Scientist: The site on this PAS domain-containing protein from Alphaproteobacteria mixes nonpolar side chains on helices and strands with charged ones nearby. How does a small helical binder cover the greasy parts without stranding a charge?

The target is: MSLKRSFRAELELSQSVIDSLPEAVAVFSPAGRLVVSNNAYAALWGSDPSTMLGEMFLSEASRDWQDQCTPSPVWDDLRDFATRRHDRAEWTVDLTLLDGRGLRCRVTPLAGGATLCAFSVQGAALPADDAAQAVRAH

The starting minibinder, of 65 residues, is: MSAEDLTEEQALKIYRFVAGFASKAEGEEAVEIAKVAVGFNAFLKEGDKESFWESYQKFYEKFPQ

Predicted complex (target, then binder):
């Protein structure tokens, strides 16, 4: 079957999948500019980058995230990771939102130096060992 | 198969297959699906077949269906 579709339709299909994900996702370019986010991201952090004029950078976004969590050194680590160009290994950290909910943050390097941040909200704060539990549920 | 052999039609079929798991995905699976979606967008915008192919291979290896 021959595929006939416009470039715009293909872009909308790509975004629709990311919007289908139940977990918050944000992707930052190698320069640190936010280029992808989904509905769960806007629901979690209380702002929707798609409605903003101008650009949002990881340095600004991560300070907004940091302000909504209990204190952690992870935010400096995240900002440093985002500017790194090699030796990029995926990592995960468990944080606590100011309202007491647990937050699992996964930071994943992408090809070309982009950075993907995924956030999973836990109904109750859970220790870090529960990342293995989520994998075993498969 | 190598990324250079990947056609647009094959990429769309792969993408739709992966997309079928998105609404139920949690944790690492959600991350891997997000990576495939980003890779597909890069393929469409920039012709970057390698990033898309790699993201799919990793998803398939971790979550075979």
């Amino acid at each position: 079957m021959s595929l006939k579709r416009s470039f715009r339709a293909e872009l909308e299909l790509s975004q629709s999948v990311i919007d289908s994900l139940p977990e918050a996702v944000a992707v930052f370019s190698p320069a640190g500019r936010l280029v992808v986010s989904n509905n769960a991201y806007a629901a979690l952090w209380g702002s929707d980058p798609s409605t903003m004029l101008g650009e949002m950078f990881l340095s600004e976004a991560s300070r907004d995230w940091q302000d909504q969590c209990t204190p952690s050194p992870v935010w400096d680590d995240l900002r440093d990771f985002a500017t790194r160009r090699h030796d990029r290994a995926e990592w995960t950290v468990d944080l606590t939102l100011l309202d007491g909910r647990g937050l699992r943050c996964r930071v994943t390097p992408l090809a070309g130096g982009a950075t993907l941040c995924a956030f999973s909200v836990q109904g109750a704060a859970l220790p870090a060992d529960d990342a293995a539990q989520a994998v075993r549920a498969h | 198969m190598s990324a250079e052999d990947l056609t647009e039609e094959q990429a769309l079929k792969i993408y739709r297959f992966v997309a079928g798991f998105a609404s139920k995905a949690e944790g690492e699976e959600a991350v891997e699906i997000a990576k495939v979606a980003v890779g597909f967008n890069a393929f469409l915008k920039e012709g970057d077949k390698e990033s898309f192919w790699e993201s799919y291979q990793k998803f398939y290896e971790k979550f075979p269906q």

Colleague: All structures and outcomes here are computed, with each effect judged from the modelled interface and nothing measured in a lab. At the start, the binder's first helix lies against target L13, S14 and V17. Its second helix runs from target E23 and R106, across L21, V25 and L110, to F7 and L11. Each variant is built on the incumbent, the best design so far, and compared with it.

Scientist: The first variant combines S23->D in the first helix with E28->F in the second. Binder S23 grazes target S20 and P22, and E28 grazes target R106. What happens?

Colleague: It is predicted to bind more weakly, and its placement is too uncertain to give contacts. Removing an acid near target R106 could hurt, as could adding one near target E23, but the two mutations cannot be separated.

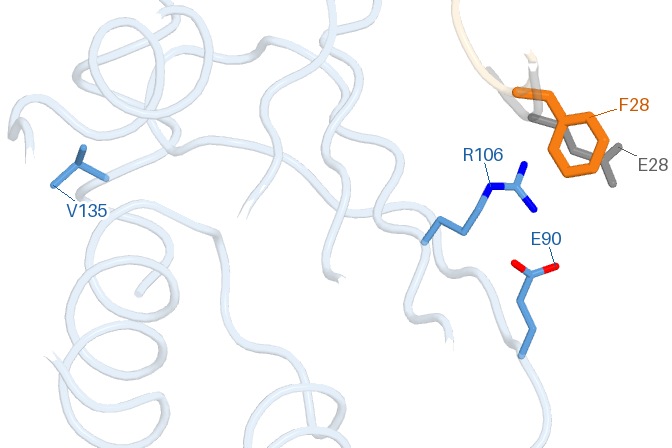
Binder E28->F near target E90, R106 and V135, with the old side chain gray, the new one orange and target residues blue. Only one of the repeated predictions is pictured each time, with dashes for its possible hydrogen bonds; a bond that most other predictions lack is treated as absent in the text.

Scientist: What about E26->R, in the loop between those helices? The glutamate only brushes target E23.

Colleague: That variant is predicted to bind far more tightly and becomes the incumbent. R26 packs against target P22 and E23. It probably helps to replace a negative charge beside an acid with a long, positive side chain, although no salt bridge appears.

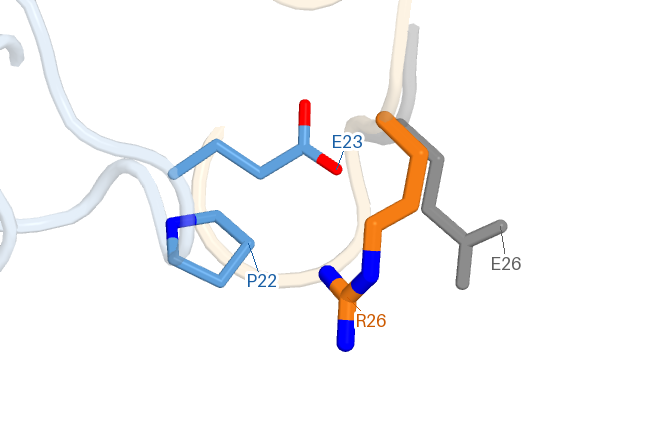
Binder E26->R with target P22 and E23.

Scientist: In the second helix, A34 rests on target V25. How does A34->I fare?

Colleague: It is predicted to bind much more weakly, with no reliable pose. Isoleucine suits a nonpolar surface chemically, but it branches right beside the backbone. I infer that the helix sits too close to the target here to make room for it.

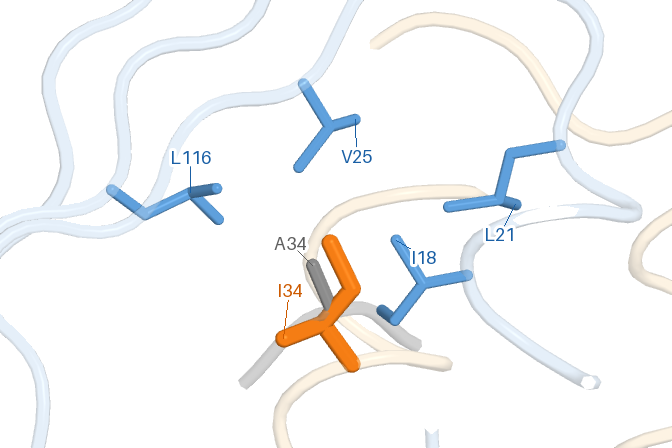
Binder A34->I among target I18, L21, V25 and L116.

Scientist: And A34->M, again over target V25, together with L44->V? Binder L44, farther along that helix, lies against target E10.

Colleague: This pair is also predicted to bind far more weakly, and the model cannot place it with confidence. Methionine is flexible but may still be too large. Valine has less reach and favors a helix less than leucine, so either mutation could contribute.

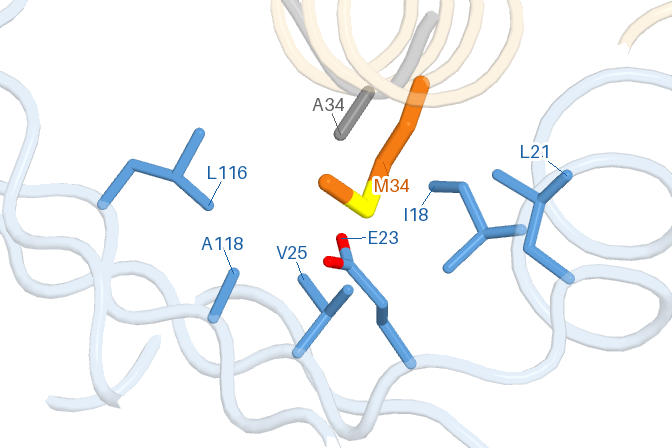
Binder A34->M with target I18, L21, E23, V25, L116 and A118.

Scientist: Next come R16->V and A25->M. Binder R16, in the first helix, has no stable target contact, while A25 in the loop just reaches target L21 and P22.

Colleague: The prediction is much weaker binding, without a dependable pose. Methionine might crowd the loop, or valine might destabilize the helix. There are no contacts to decide between these.

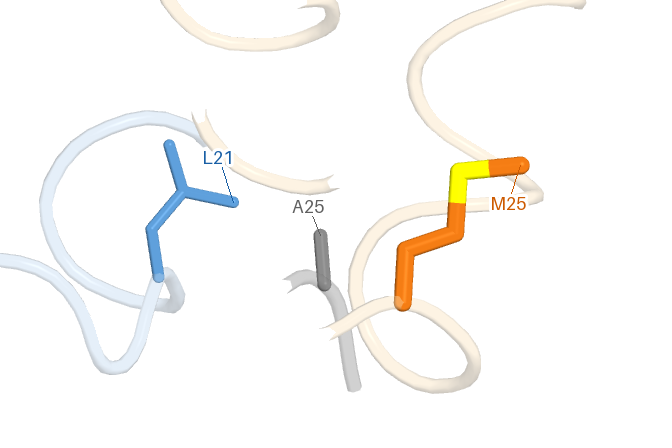
Binder A25->M beside target L21.

Scientist: Suppose that same R16 changes by R16->E, along with A30->L. Binder A30, early in the second helix, lightly touches target L21 and E23.

Colleague: The variant is predicted to bind far more weakly, and again its position is unresolved. Leucine may be too bulky beside target E23. The charge reversal also makes the binder more negative near an acid-bearing surface, so neither mutation alone can be blamed.

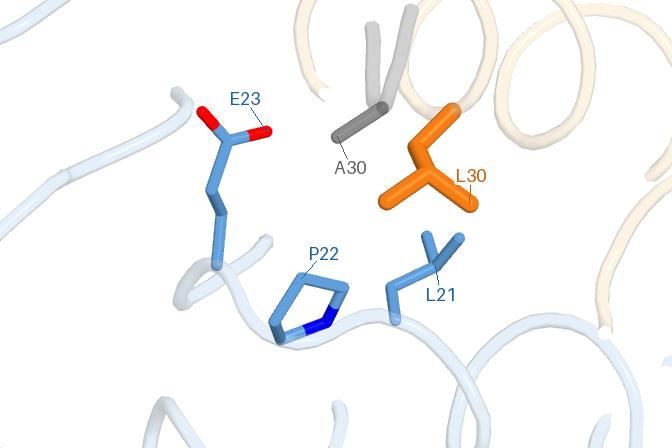
Binder A30->L near target L21, P22 and E23.

Scientist: How about R26->K with F43->Y? Binder R26 packs against target P22 and E23, and F43 in the second helix makes no lasting contact with the target.

Colleague: Together they are predicted to bind more weakly. K26 keeps target E23 but loses P22, Y43 stays off the interface, and binder A37 picks up target V17. Arginine's broad, flat end may offer packing that lysine lacks despite the same charge, though tyrosine could also affect the fold.

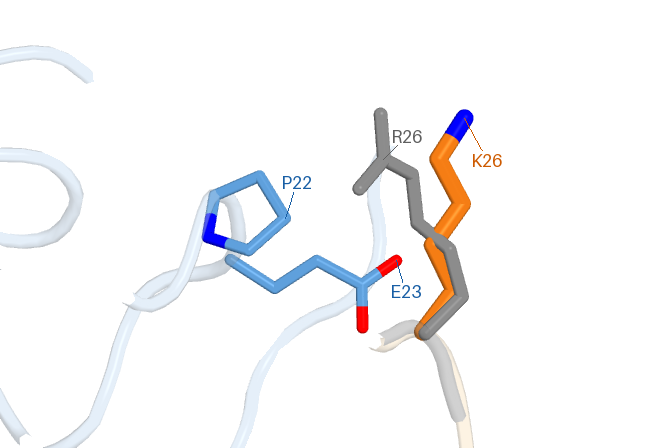
Binder R26->K with target P22 and E23.

Scientist: Near the end of the second helix, K45 makes only slight contact with target L11. What does K45->L do?

Colleague: It gives a variant predicted to bind more weakly. L45 finds no steady partner, although binder N41 gains a hydrogen bond to target S14. The position may be too exposed for leucine, and lysine's charge may be useful with target E10 in the vicinity.

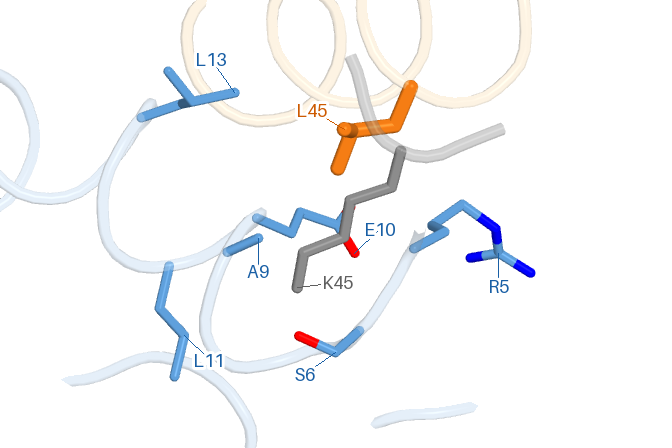
Binder K45->L near target R5, S6, A9, E10, L11 and L13.

Scientist: Now take A30->T with K58->R. Binder A30 still just skims target L21 and E23, and K58 in the third helix has no regular target partner.

Colleague: This variant is predicted to bind more tightly, and both mutations pass into the incumbent. T30 packs on target L21 and hydrogen-bonds to E23, while binder V31 gains target T108 and binder A34 gains target L116. Threonine's methyl and hydroxyl plausibly suit this boundary between nonpolar and charged surface, where leucine offers only nonpolar bulk. R58 makes no steady contact, but an indirect contribution remains possible.

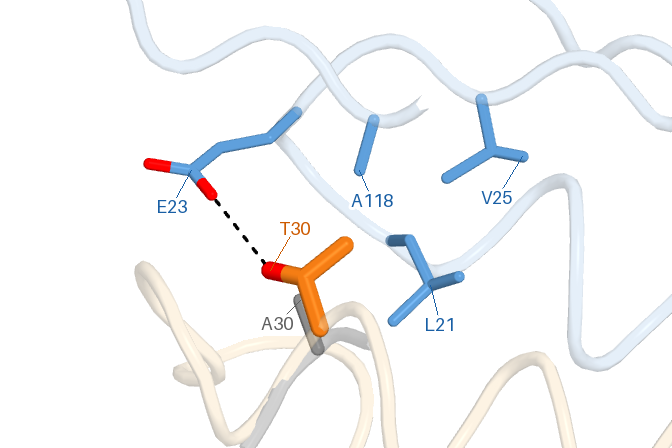
Binder A30->T with target L21, E23, V25 and A118.

Scientist: What follows from S23->Q and K35->F? Binder S23 grazes target S20 and P22, and K35 in the second helix lies on target L110.

Colleague: Binding is predicted to be much weaker. Q23 and F35 keep much the same contacts. Binder A22 loses target S20, while binder F40 gains target E10, L44 gains target L11, and R58 forms a salt bridge with target E90. Those changes hardly explain so large a drop. Losing the positive charge at position 35 is one candidate, but it is not isolated.

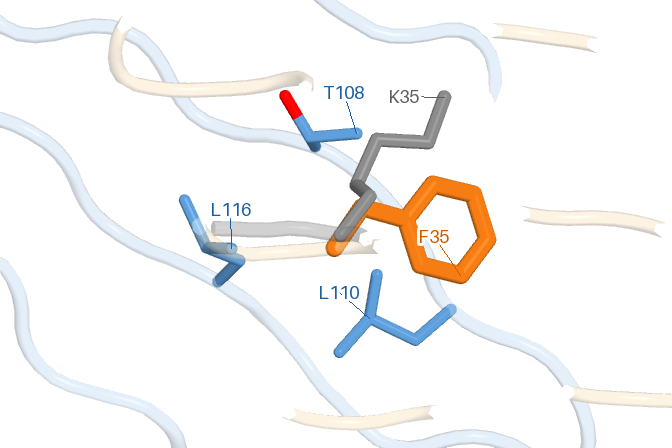
Binder K35->F near target T108, L110 and L116.

Scientist: Then there is Y15->L with K35->R. Binder Y15, in the first helix, packs on target L13, S14 and V17 and hydrogen-bonds to the backbone of L13 and S14. Binder K35 rests on target L110.

Colleague: The pair is predicted to bind far more tightly and becomes the incumbent. L15 keeps the packing without the hydrogen bonds. R35 still covers target L110, and adds a salt bridge to E90 and a hydrogen bond to the backbone of P109. Binder F40 gains target E10 and S14, and N41 gains target L11. Arginine probably serves both nonpolar and polar neighbors, and the smaller leucine may let the helices settle closer, but the credit belongs to the pair.

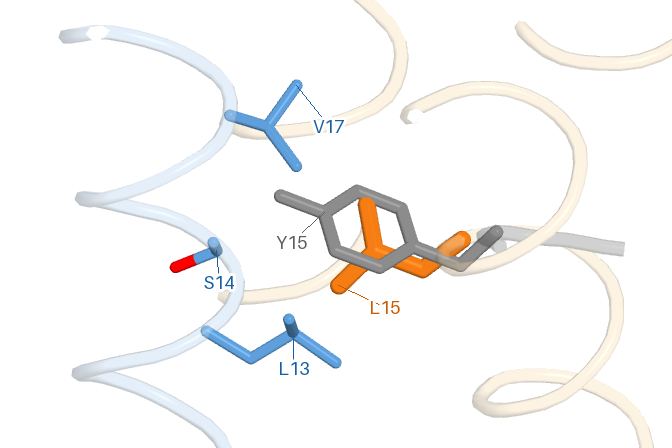
Binder Y15->L against target L13, S14 and V17.

Scientist: Consider A34->E with F40->Y. Binder A34 now sits on target V25 and L116, and F40, in the same helix, on target E10 and S14.

Colleague: That combination is predicted to bind much more weakly, with no trustworthy pose. Glutamate would push both bulk and charge into a close, nonpolar contact, which seems costly. The tyrosine hydroxyl could add a penalty of its own.

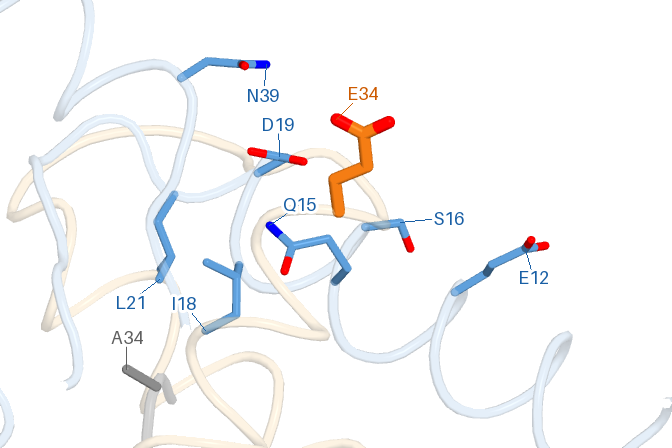
Binder A34->E, with the variant laid onto the incumbent's pose, shown with target E12, Q15, S16, I18, D19, L21 and N39.

Scientist: Binder I33, also in the second helix, packs against target L21. What about I33->P?

Colleague: Far weaker binding is predicted, and no placement is convincing. Proline lacks the amide hydrogen needed for helical hydrogen bonding, so it likely distorts the main contact helix as well as giving up isoleucine's packing.

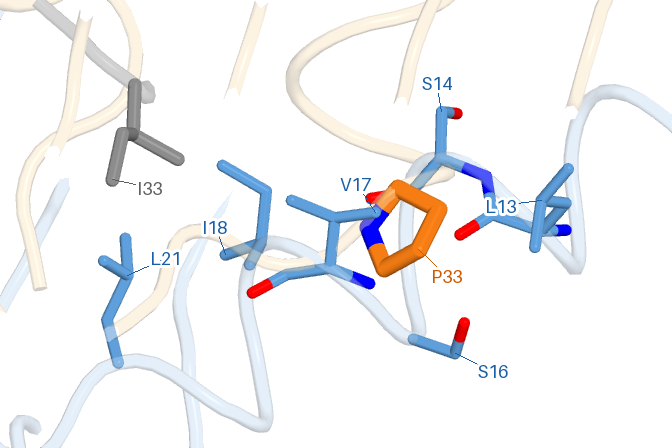
Binder I33->P, with the variant overlaid on the incumbent's pose, near target L13, S14, S16, V17, I18 and L21.

Scientist: And if A34->E comes with L44->M? Binder A34 contacts target V25 and L116, and L44 contacts target F7 and E10.

Colleague: The variant is predicted to bind far more weakly. E34 packs on target L21 and V25 and forms a salt bridge with R106, but lies near the like charge of E23. M44 touches target F7 and L11. Binder R35 ends up near the positive target R106, and although binder A37 and E50 gain target V17 and A111, binder L15, A22 and R26 lose target V17, S20 and E23, respectively. I suspect the larger residue at 34 displaces the binder, which fits the other enlargements there, though methionine may contribute.

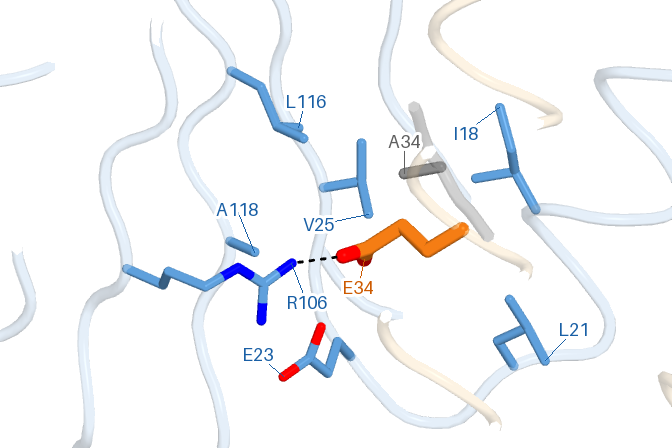
Binder A34->E among target I18, L21, E23, V25, R106, L116 and A118.

Scientist: What does S23->P do at the end of the first helix, where serine grazes target S20 and P22?

Colleague: It is predicted to bind about as tightly as the incumbent, which stays. P23 makes the same light contacts, and binder A22 gains target L21. Proline may be tolerated because the helix is already giving way to a loop.

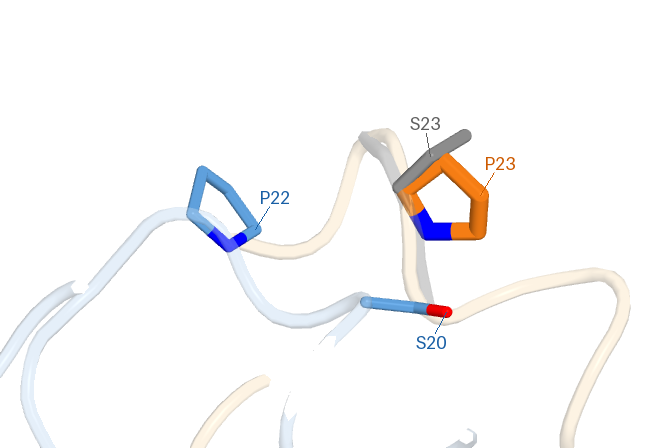
Binder S23->P beside target S20 and P22.

Scientist: In the third helix, S51 just brushes target A111. How does S51->T compare?

Colleague: Predicted binding is essentially unchanged, so it is not carried forward. T51 packs against target A111, presumably through its added methyl, but this peripheral contact seems to matter little.

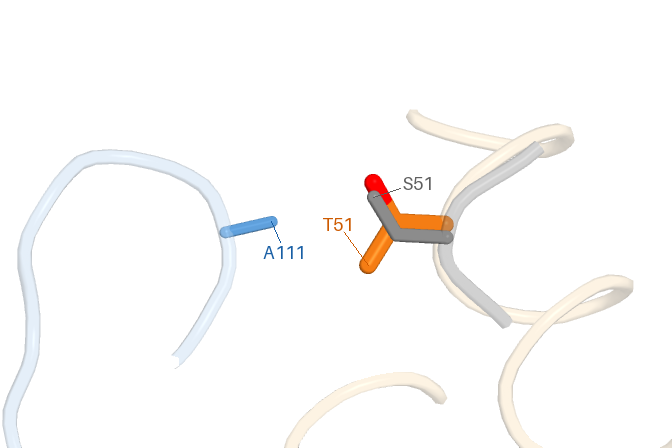
Binder S51->T with target A111.

Scientist: What about A34->G with V38->Y? Binder A34 sits on target V25 and L116, and V38, a helical turn away, on target L110.

Colleague: The variant is predicted to bind about as well, and the incumbent remains. G34 only skims target I18 and L116, while Y38 spreads over target V27, L110 and A114. The ring may make up for packing lost with alanine, or both mutations may be nearly neutral. In this pairing, at least, position 34 tolerates shrinking.

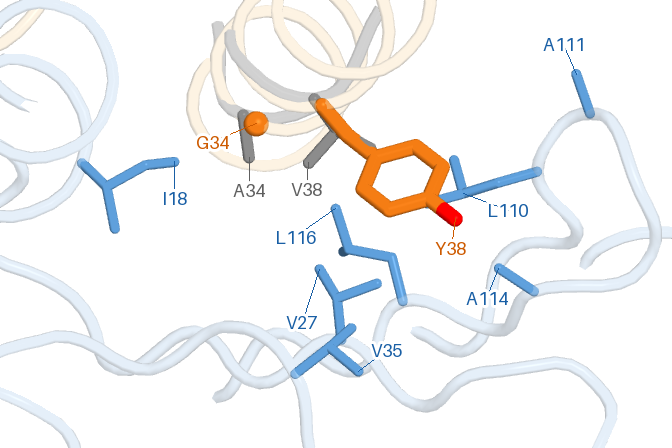
Binder V38->Y and A34->G with target I18, V27, V35, L110, A111, A114 and L116.

Scientist: Take L12->Q and A22->K, both in the first helix. Binder L12 lightly touches target E10 and L13, and A22 packs on target S20.

Colleague: They are predicted to bind much more weakly. Q12 packs on target E10, and K22 on target V17 and S20. Binder R16 and L44 gain target L13 and L11, but binder T30 loses target L21, A34 loses target L116, and E32 lies near the like-charged target E90. The long lysine may lever the binder away from the central patch, though glutamine could share the blame.

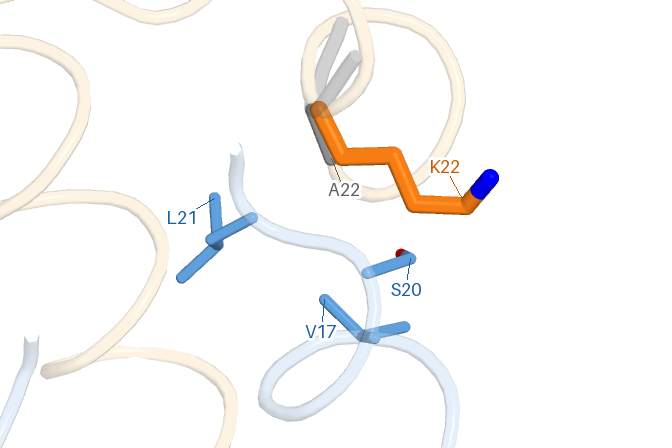
Binder A22->K near target V17, S20 and L21.

Scientist: Which design comes out best overall?

Colleague: The one carrying Y15->L, E26->R, A30->T, K35->R and K58->R. It is predicted to bind far more tightly than the start, with a confidently modelled interface.

Its sequence is: MSAEDLTEEQALKILRFVAGFASKARGEETVEIARVAVGFNAFLKEGDKESFWESYQRFYEKFPQ

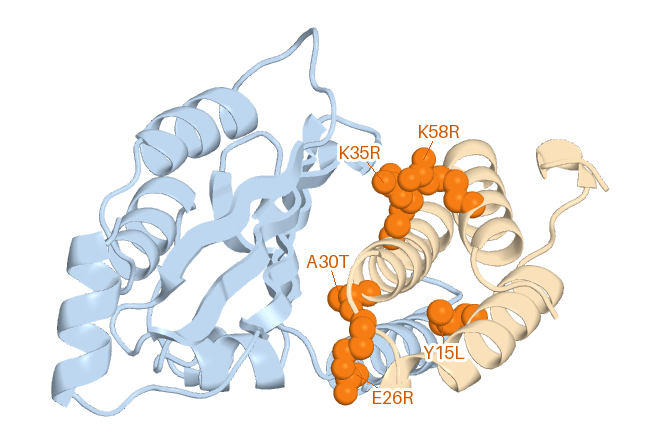
The whole final complex, with the target pale blue, the binder pale orange and side chains that differ from the start as orange spheres.

Scientist: So what does this target want from a binder?

Colleague: The predictions favor an unbroken second helix lying close against the nonpolar patch. Binder V31, I33, A37 and V38 cover target L116, L21, I18 and L110, around a small residue at 34 over target V25. Binder F40, N41, L44 and K45 extend the contact along target F7, E10, L11 and S14, while binder L15 covers target L13 and V17.

At the edges, they favor side chains that combine packing with suitable polarity: arginine at 26 by target P22 and E23, threonine at 30 between target L21 and E23, and arginine at 35 reaching target E90 and the P109 backbone. The evidence for positions 15, 30 and 35 comes from paired mutations.

They disfavor anything larger than alanine at 34, proline at 33, glutamate at 26 and leucine at 45, and less certainly a long side chain at 22. Extra contacts, even salt bridges, do not by themselves bring tighter predicted binding.